Engineer: The target is a YafQ family toxin from a type II toxin-antitoxin system of Pseudomonadota: MRTIKRSSQFKTDYKRELKGSHAKTLDADLRAAITLLASDSQLPEHYREHALTRNWGAAGDIHIHPDLVLIYAKPVDKGKGHKDLQILRLERIGSHSDLKL

The starting design is a 78-residue minibinder: MDEKLKYILENNPEFRELAEEHPDAYEDLREIFGKPYDEVFGNPELREFMKQMLVGDDDDPVLNRLFELFFEAYEEYQ

This is the structural model for those sequences.
Amino acid sequence: MRTIKRSSQFKTDYKRELKGSHAKTLDADLRAAITLLASDSQLPEHYREHALTRNWGAAGDIHIHPDLVLIYAKPVDKGKGHKDLQILRLERIGSHSDLKL
Amino acid sequence: MDEKLKYILENNPEFRELAEEHPDAYEDLREIFGKPYDEVFGNPELREFMKQMLVGDDDDPVLNRLFELFFEAYEEYQ
């Protein structure tokens, strides 16, 4: 399982979504998606519906809902050399409008 | 969840003092937790996930401490 880290911007995005229309289901849906990503598991097909064309570097994206997008990265920690220490970094969460996609 | 926030304000002096000294941070917390979250807060795994996402290494130490105290007080009443 990858170690989960989140950016400061993700925390800000997450707080916004907790105040929004997805608030009641956000934590369950997001936790389920993160678990699949952190275990490098196969993702549901609807997560990739309307794949993003904007380049976020080595980042990936999934659609938890049609207008709720998780942007993440799976960076390699080249400074450590520890094979079991792998990262899932949560970069952004939000609507296409909020994320300017 | 407003009932939980009122309870914590009445029963946790550190939380109350921070909220009074930093009303903008308290308002941010109130806006997040003022909605009904009963299904989330009834699930310990989702509650811990929410804490993991909200508490930590950012540049708002007052809000972080308010979140910490909120989650600690909630666990005391379970």
């Amino acid at each position: 399982m990858r170690t989960i880290k989140r950016s400061s911007q993700f925390k800000t995005d997450y707080k916004r979504e907790l105040k929004g229309s997805h608030a009641k289901t956000l934590d369950a849906d997001l936790r389920a998606a993160i678990t699949l990503l952190a275990s490098d598991s196969q993702l549901p097909e609807h997560y990739r519906e309307h794949a993003l064309t904007r380049n976020w570097g080595a980042a990936g994206d999934i659609h938890i809902h049609p207008d709720l997008v998780l942007i993440y990265a799976k960076p390699v920690d080249k400074g450590k050399g520890h094979k079991d220490l792998q990262i899932l970094r949560l970069e952004r969460i939000g609507s296409h409008s909020d994320l300017k996609l | 969840m407003d009932e939980k926030l009122k309870y914590i304000l009445e029963n946790n002096p550190e939380f109350r003092e921070l909220a009074e000294e930093h009303p903008d941070a308290y308002e941010d917390l109130r806006e997040i937790f003022g909605k009904p979250y009963d299904e989330v807060f009834g699930n310990p795994e989702l509650r811990e996930f929410m804490k993991q996402m909200l508490v930590g290494d950012d540049d708002d130490p007052v809000l972080n401490r308010l979140f910490e105290l909120f989650f600690e007080a909630y666990e005391e009443y379970q």

What does the site look like?

Analyst: It is mostly helical. The target's Phe10, Tyr14, Leu18, Leu30, Ile34 and Leu90 offer nonpolar surface, alongside acidic Asp27 and basic Arg6, Lys11, Lys15, Lys19 and Arg31. The binder faces it with helices 3 to 6 and nearby loops. All structures and binding effects here are inferred by computation, not observed. Each swap is made on the best design so far, the template, and compared with it.

Engineer: What does M53F do in the binder's helix 5?

Analyst: Predicted binding is far weaker. Met53 lies against the target's Phe10, Tyr14 and Leu90, and its backbone hydrogen-bonds to Arg6. With phenylalanine, the binder cannot be placed reliably, so there are no new contacts to read. A rigid ring may not fit where flexible methionine does.

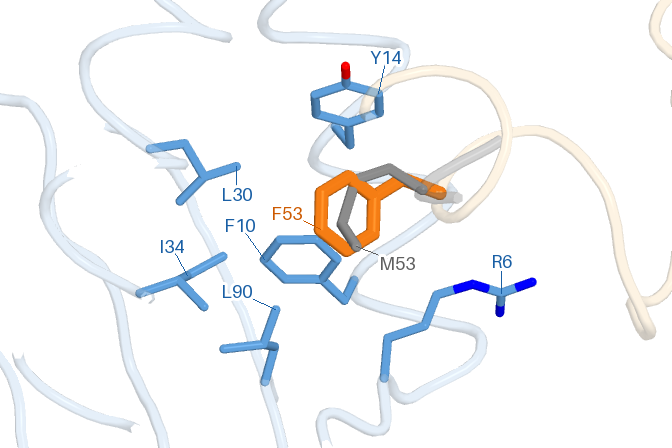
M53F, with the old side chain in gray, the new one in orange, and target residues including Arg6, Phe10, Tyr14 and Leu90 in blue. Throughout, dashed lines are the polar contacts of just the one model drawn; the text counts only contacts that most of the models share.

Engineer: And E31Q, in helix 3?

Analyst: Predicted binding is essentially unchanged, so the template stays. The binder's Glu31 rests against the target's Lys19 and forms a salt bridge with it. Neutral glutamine only grazes that lysine, and the hydrogen bond from binder Asn64 to target Lys11 also disappears. Neither interaction seems to be essential.

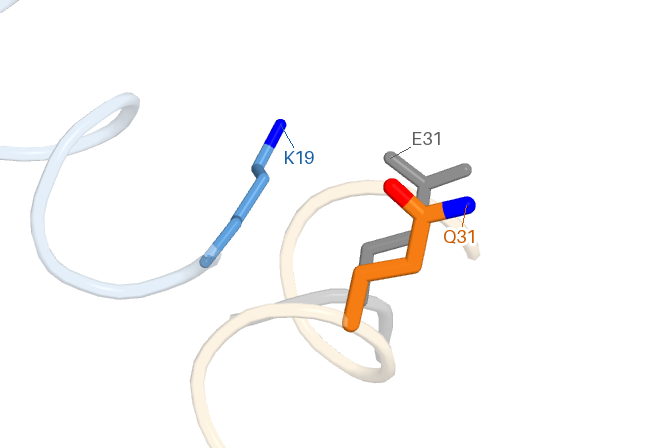
E31Q beside the target's Lys19.

Engineer: How does A73G fare in helix 6?

Analyst: It is predicted to bind about as tightly as the template, and is not kept. Neither alanine nor glycine has a lasting contact with the target here. Glycine tends to destabilize helices, but any such cost is not apparent in this design.

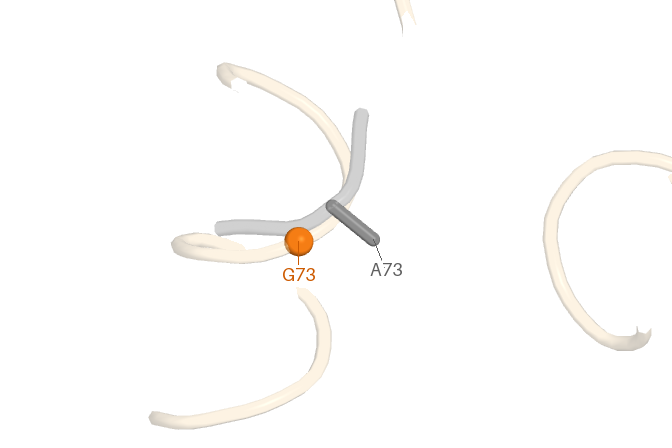
A73G, with no target residue near enough to be drawn.

Engineer: What about Y37F, in helix 4?

Analyst: Predicted binding is about the same, and tyrosine stays. The binder's Tyr37 hydrogen-bonds to the backbone of target Leu18 and touches Ala23. Phenylalanine lacks the hydroxyl needed for that bond and keeps no regular contact, which suggests that these interactions add little overall.

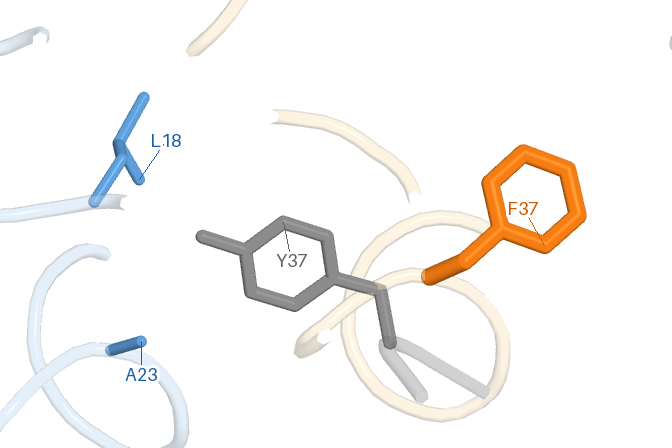
Y37F with the target's Leu18 and Ala23.

Engineer: Back in helix 5, what happens with F49E?

Analyst: This design is expected to be a much weaker binder. The binder's Phe49 sits among the target's Asp27, Leu30, Arg31 and Ile34, while the glutamate version has no dependable bound structure. Although glutamate could in principle pair with Arg31, the swap probably strips the nonpolar cover from Leu30 and Ile34 and brings a negative charge close to Asp27.

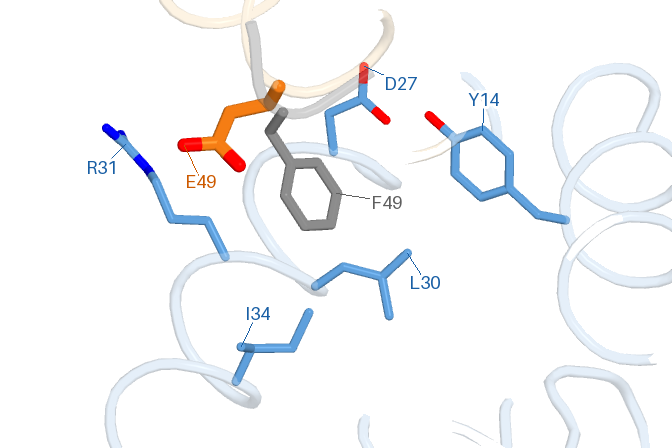
F49E among the target's Tyr14, Asp27, Leu30, Arg31 and Ile34.

Engineer: What does reversing a charge with E31K do?

Analyst: It leaves predicted binding roughly unchanged. The salt bridge to the target's Lys19 is gone, and the new lysine hardly meets that residue. Negative, neutral and positive side chains all fare alike at binder position 31, perhaps because a charge pair exposed to water yields little net gain. The template keeps glutamate.

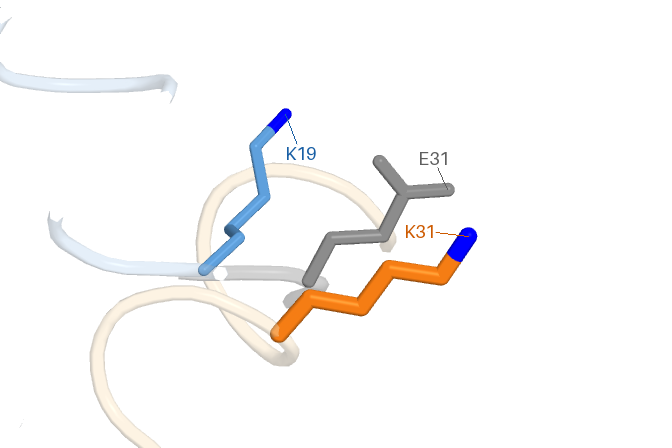
E31K next to the target's Lys19.

Engineer: And M53K?

Analyst: Predicted binding is greatly reduced. No trustworthy arrangement replaces methionine's fit against the target's Phe10, Tyr14 and Leu90. Lysine is also long and flexible, but its charged tip is probably costly to bury among those residues, especially near the target's positive Arg6. Flexibility alone does not seem to be enough.

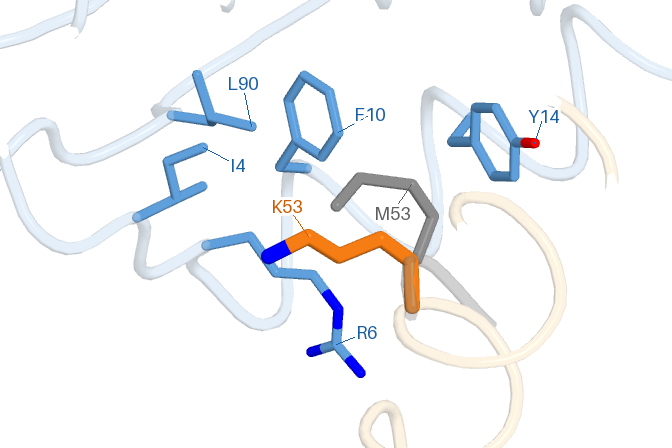
M53K laid onto the template's pose, with the target's Ile4, Arg6, Phe10, Tyr14 and Leu90.

Engineer: How about its neighbor in helix 5, with Q52W?

Analyst: That design is predicted to bind more weakly. The binder's Gln52 only brushes the target's Ile4 and Arg6, and tryptophan settles against Ile4. Elsewhere, though, target Lys19 loses its salt bridge with binder Asp28 and its contact with binder Ile32, while binder Met50 leaves target Leu18. The bulky ring may gain its local contact by shifting the rest of the interface.

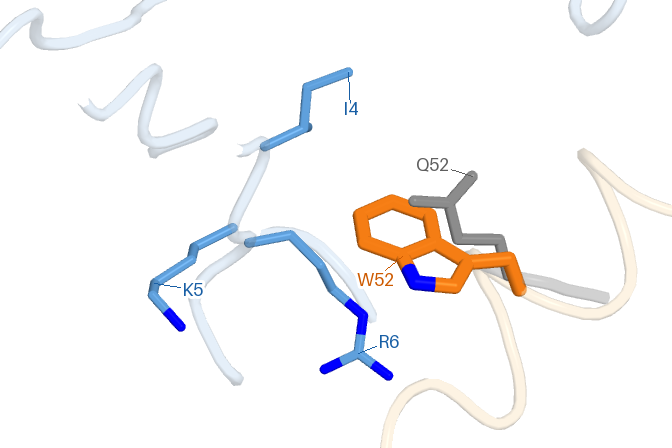
Q52W near the target's Ile4, Lys5 and Arg6.

Engineer: What comes of K35R, in the loop after helix 3?

Analyst: Predicted binding stays about level, and the swap is not adopted. Both side chains hydrogen-bond to the backbone of the target's Lys19, and arginine also leans against that residue. With charge and hydrogen bond preserved, the two appear interchangeable.

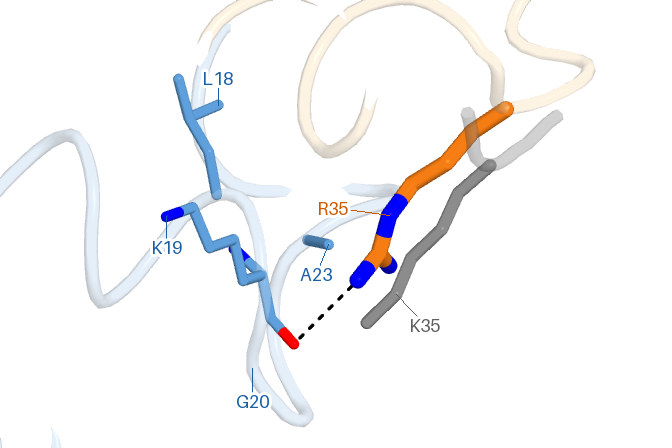
K35R with the target's Leu18, Lys19, Gly20 and Ala23.

Engineer: And E45L, in helix 5?

Analyst: There is no real change in predicted binding, so glutamate remains. The binder's Glu45 lies along the target's Arg31 and pairs with its charge. Leucine keeps the contact without the salt bridge, and the bond from binder Asn64 to target Lys11 drops out. Contact with arginine's long side chain may suffice here.

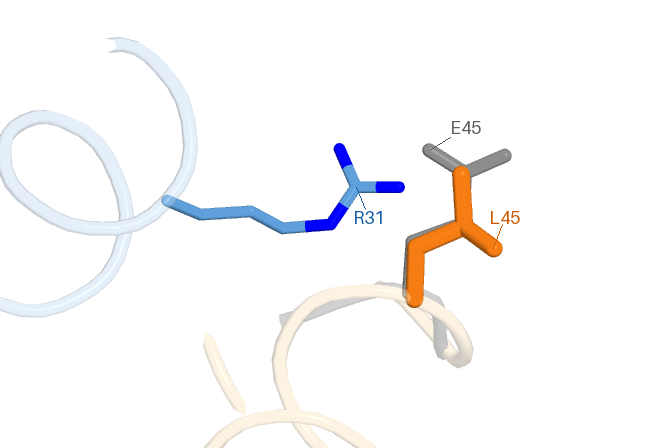
E45L beside the target's Arg31.

Engineer: What does L54Q do, farther along that helix?

Analyst: The design is predicted to bind far more weakly. The binder's Leu54 nestles against the target's Tyr14, Lys15 and Leu18, with a backbone hydrogen bond to Lys11. With glutamine, the binder's placement becomes uncertain. The size is similar, so the likely problem is a polar amide on a surface made of an aromatic ring and hydrocarbon chains.

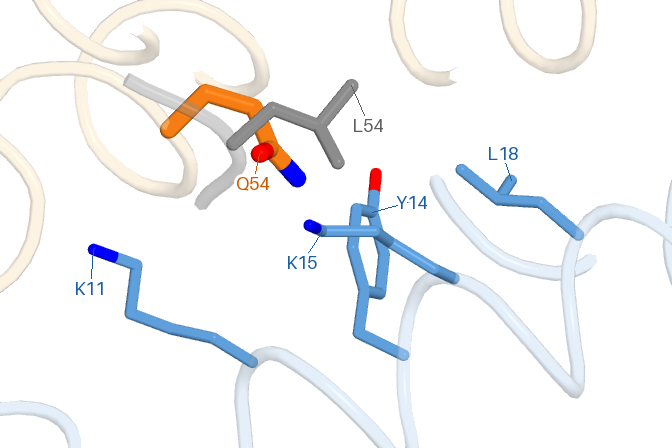
L54Q among the target's Lys11, Tyr14, Lys15 and Leu18.

Engineer: How does M53I compare with the template?

Analyst: Predicted binding is reduced, though less severely than with phenylalanine or lysine. Isoleucine keeps the backbone bond to the target's Arg6 and the contacts with Phe10 and Tyr14, but no longer reaches Leu90. Binder Leu54 also loses touch with target Leu18. Together, the swaps at position 53 suggest a need for a side chain that is nonpolar, long and unbranched.

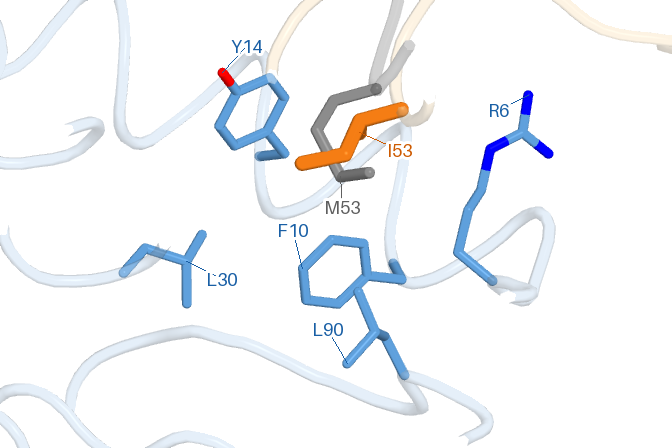
M53I with the target's Arg6, Phe10, Tyr14, Leu30 and Leu90.

Engineer: What about P36N, in the loop before helix 4?

Analyst: Predicted binding is greatly improved, and this design becomes the template. The binder's Pro36 has no persistent contact with the target, whereas asparagine hydrogen-bonds to target Asp27. Nearby, binder Lys35 now touches target Ala23, and binder Glu39 meets target Lys24 and forms a salt bridge. Asparagine can donate hydrogen bonds, which proline cannot, and removing the proline ring may also let the loop settle closer. This swap alone cannot separate those effects.

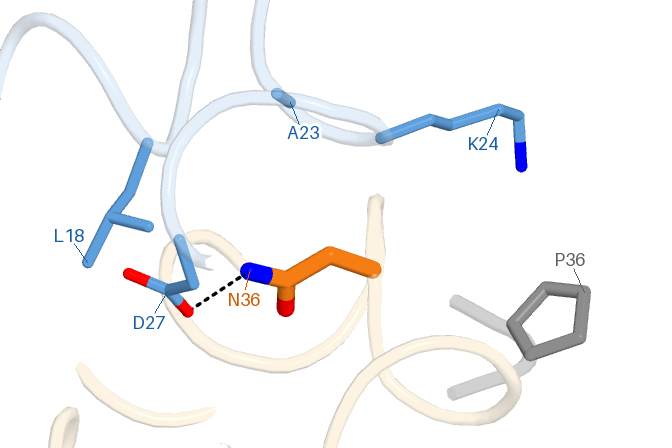
P36N, with the old binder laid onto the new pose beside the target's Leu18, Ala23, Lys24 and Asp27.

Engineer: What does K4F do in helix 1?

Analyst: Predicted binding is stronger, so the template now carries both K4F and P36N. Neither lysine nor phenylalanine at position 4 holds a contact with the target. Elsewhere, charge pairs rearrange: binder Asp57 regains its salt bridge to target Arg6, binder Asp59 replaces Asp58 as the partner of target Lys11, and binder Glu39 loses its bridge to target Lys24. An indirect effect through the binder's fold is possible, but the contacts do not clearly explain the gain.

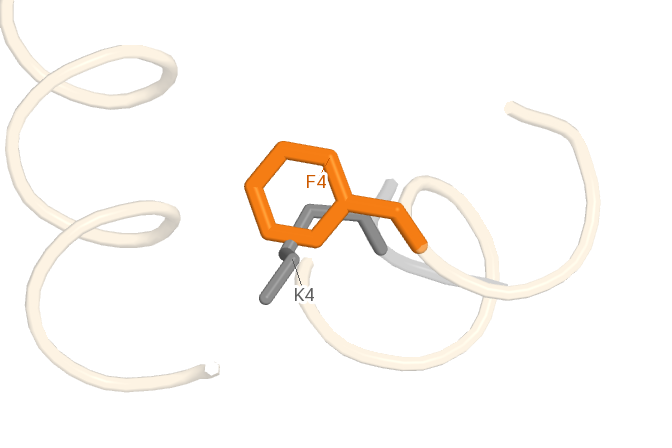
K4F, with no target residue close enough to appear.

Engineer: And M50Q, in helix 5?

Analyst: Predicted binding is practically unchanged, and methionine stays. In the current template, Met50 touches the target's Leu18. Glutamine instead meets the target's Tyr14 and Asp27, hydrogen-bonding to the latter. The new interactions may roughly repay the lost one, with the amide tolerated because it finds a partner.

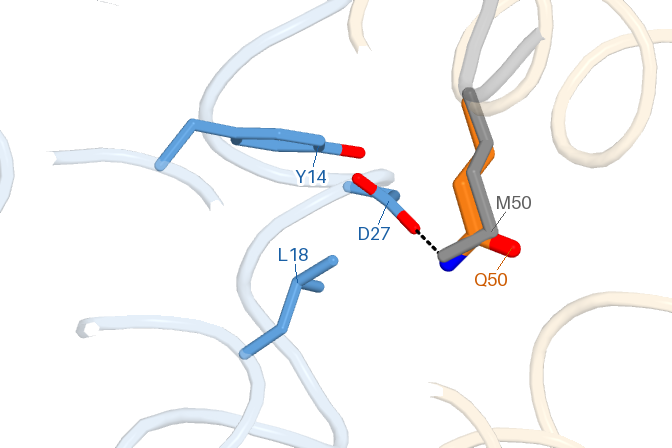
M50Q with the target's Tyr14, Leu18 and Asp27.

Engineer: How does F49W fare?

Analyst: It is expected to be a weaker binder than the template. Tryptophan retains phenylalanine's contacts with the target's Asp27, Leu30, Arg31 and Ile34 and adds Tyr14, so the contacts alone do not explain the loss. The larger ring may crowd the site. Its penalty is milder than glutamate's, consistent with a position that prefers a nonpolar side chain of limited size.

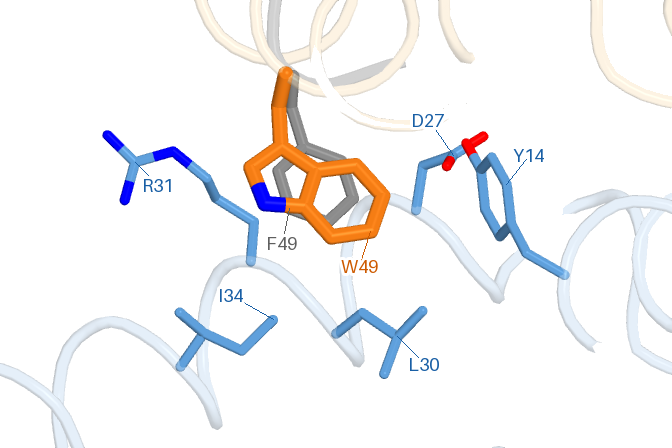
F49W among the target's Tyr14, Asp27, Leu30, Arg31 and Ile34.

Engineer: Which design is best overall?

Analyst: The one carrying P36N and K4F, which is predicted to bind far more tightly than the start and has a confidently modelled interface: MDEFLKYILENNPEFRELAEEHPDAYEDLREIFGKNYDEVFGNPELREFMKQMLVGDDDDPVLNRLFELFFEAYEEYQ

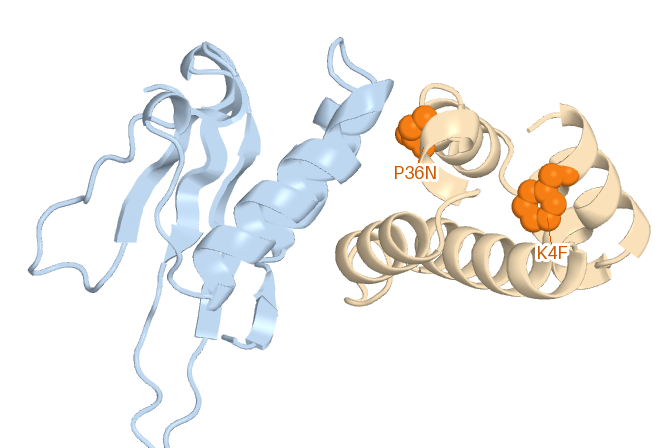
The whole final complex, with the target in pale blue, the binder in pale orange, and the binder's changed side chains, Phe4 and Asn36, as orange spheres.

Engineer: So what does this target want from a binder?

Analyst: The predictions favor a closely fitted nonpolar face on the binder's helix 5. That means phenylalanine at 49 against the target's Leu30 and Ile34, slender methionine at 53 reaching Phe10, Tyr14 and Leu90, and leucine at 54 against Tyr14, Lys15 and Leu18. They disfavor charge at 49 or 53, a polar amide at 54, a ring or branched chain at 53, and tryptophan at 49 or 52.

Beside that core, they favor asparagine over proline at binder position 36, with neighboring residues reaching the target's Ala23 and Lys24. Its hydrogen bond to target Asp27 is not a steady feature of the final model, so loop shape may matter as much as that bond. Phenylalanine is also favored at binder position 4, for reasons that remain unclear.

Acidic binder residues Asp28, Asp57 and Asp59 complement the target's Lys19, Arg6 and Lys11, though no swap tests them directly. The salt bridges from binder positions 31 and 45 each appear dispensable, and positions 35, 37 and 50 tolerate the swaps tried. The predictions favor preserving the fit at 49, 53 and 54 while exploring changes around it.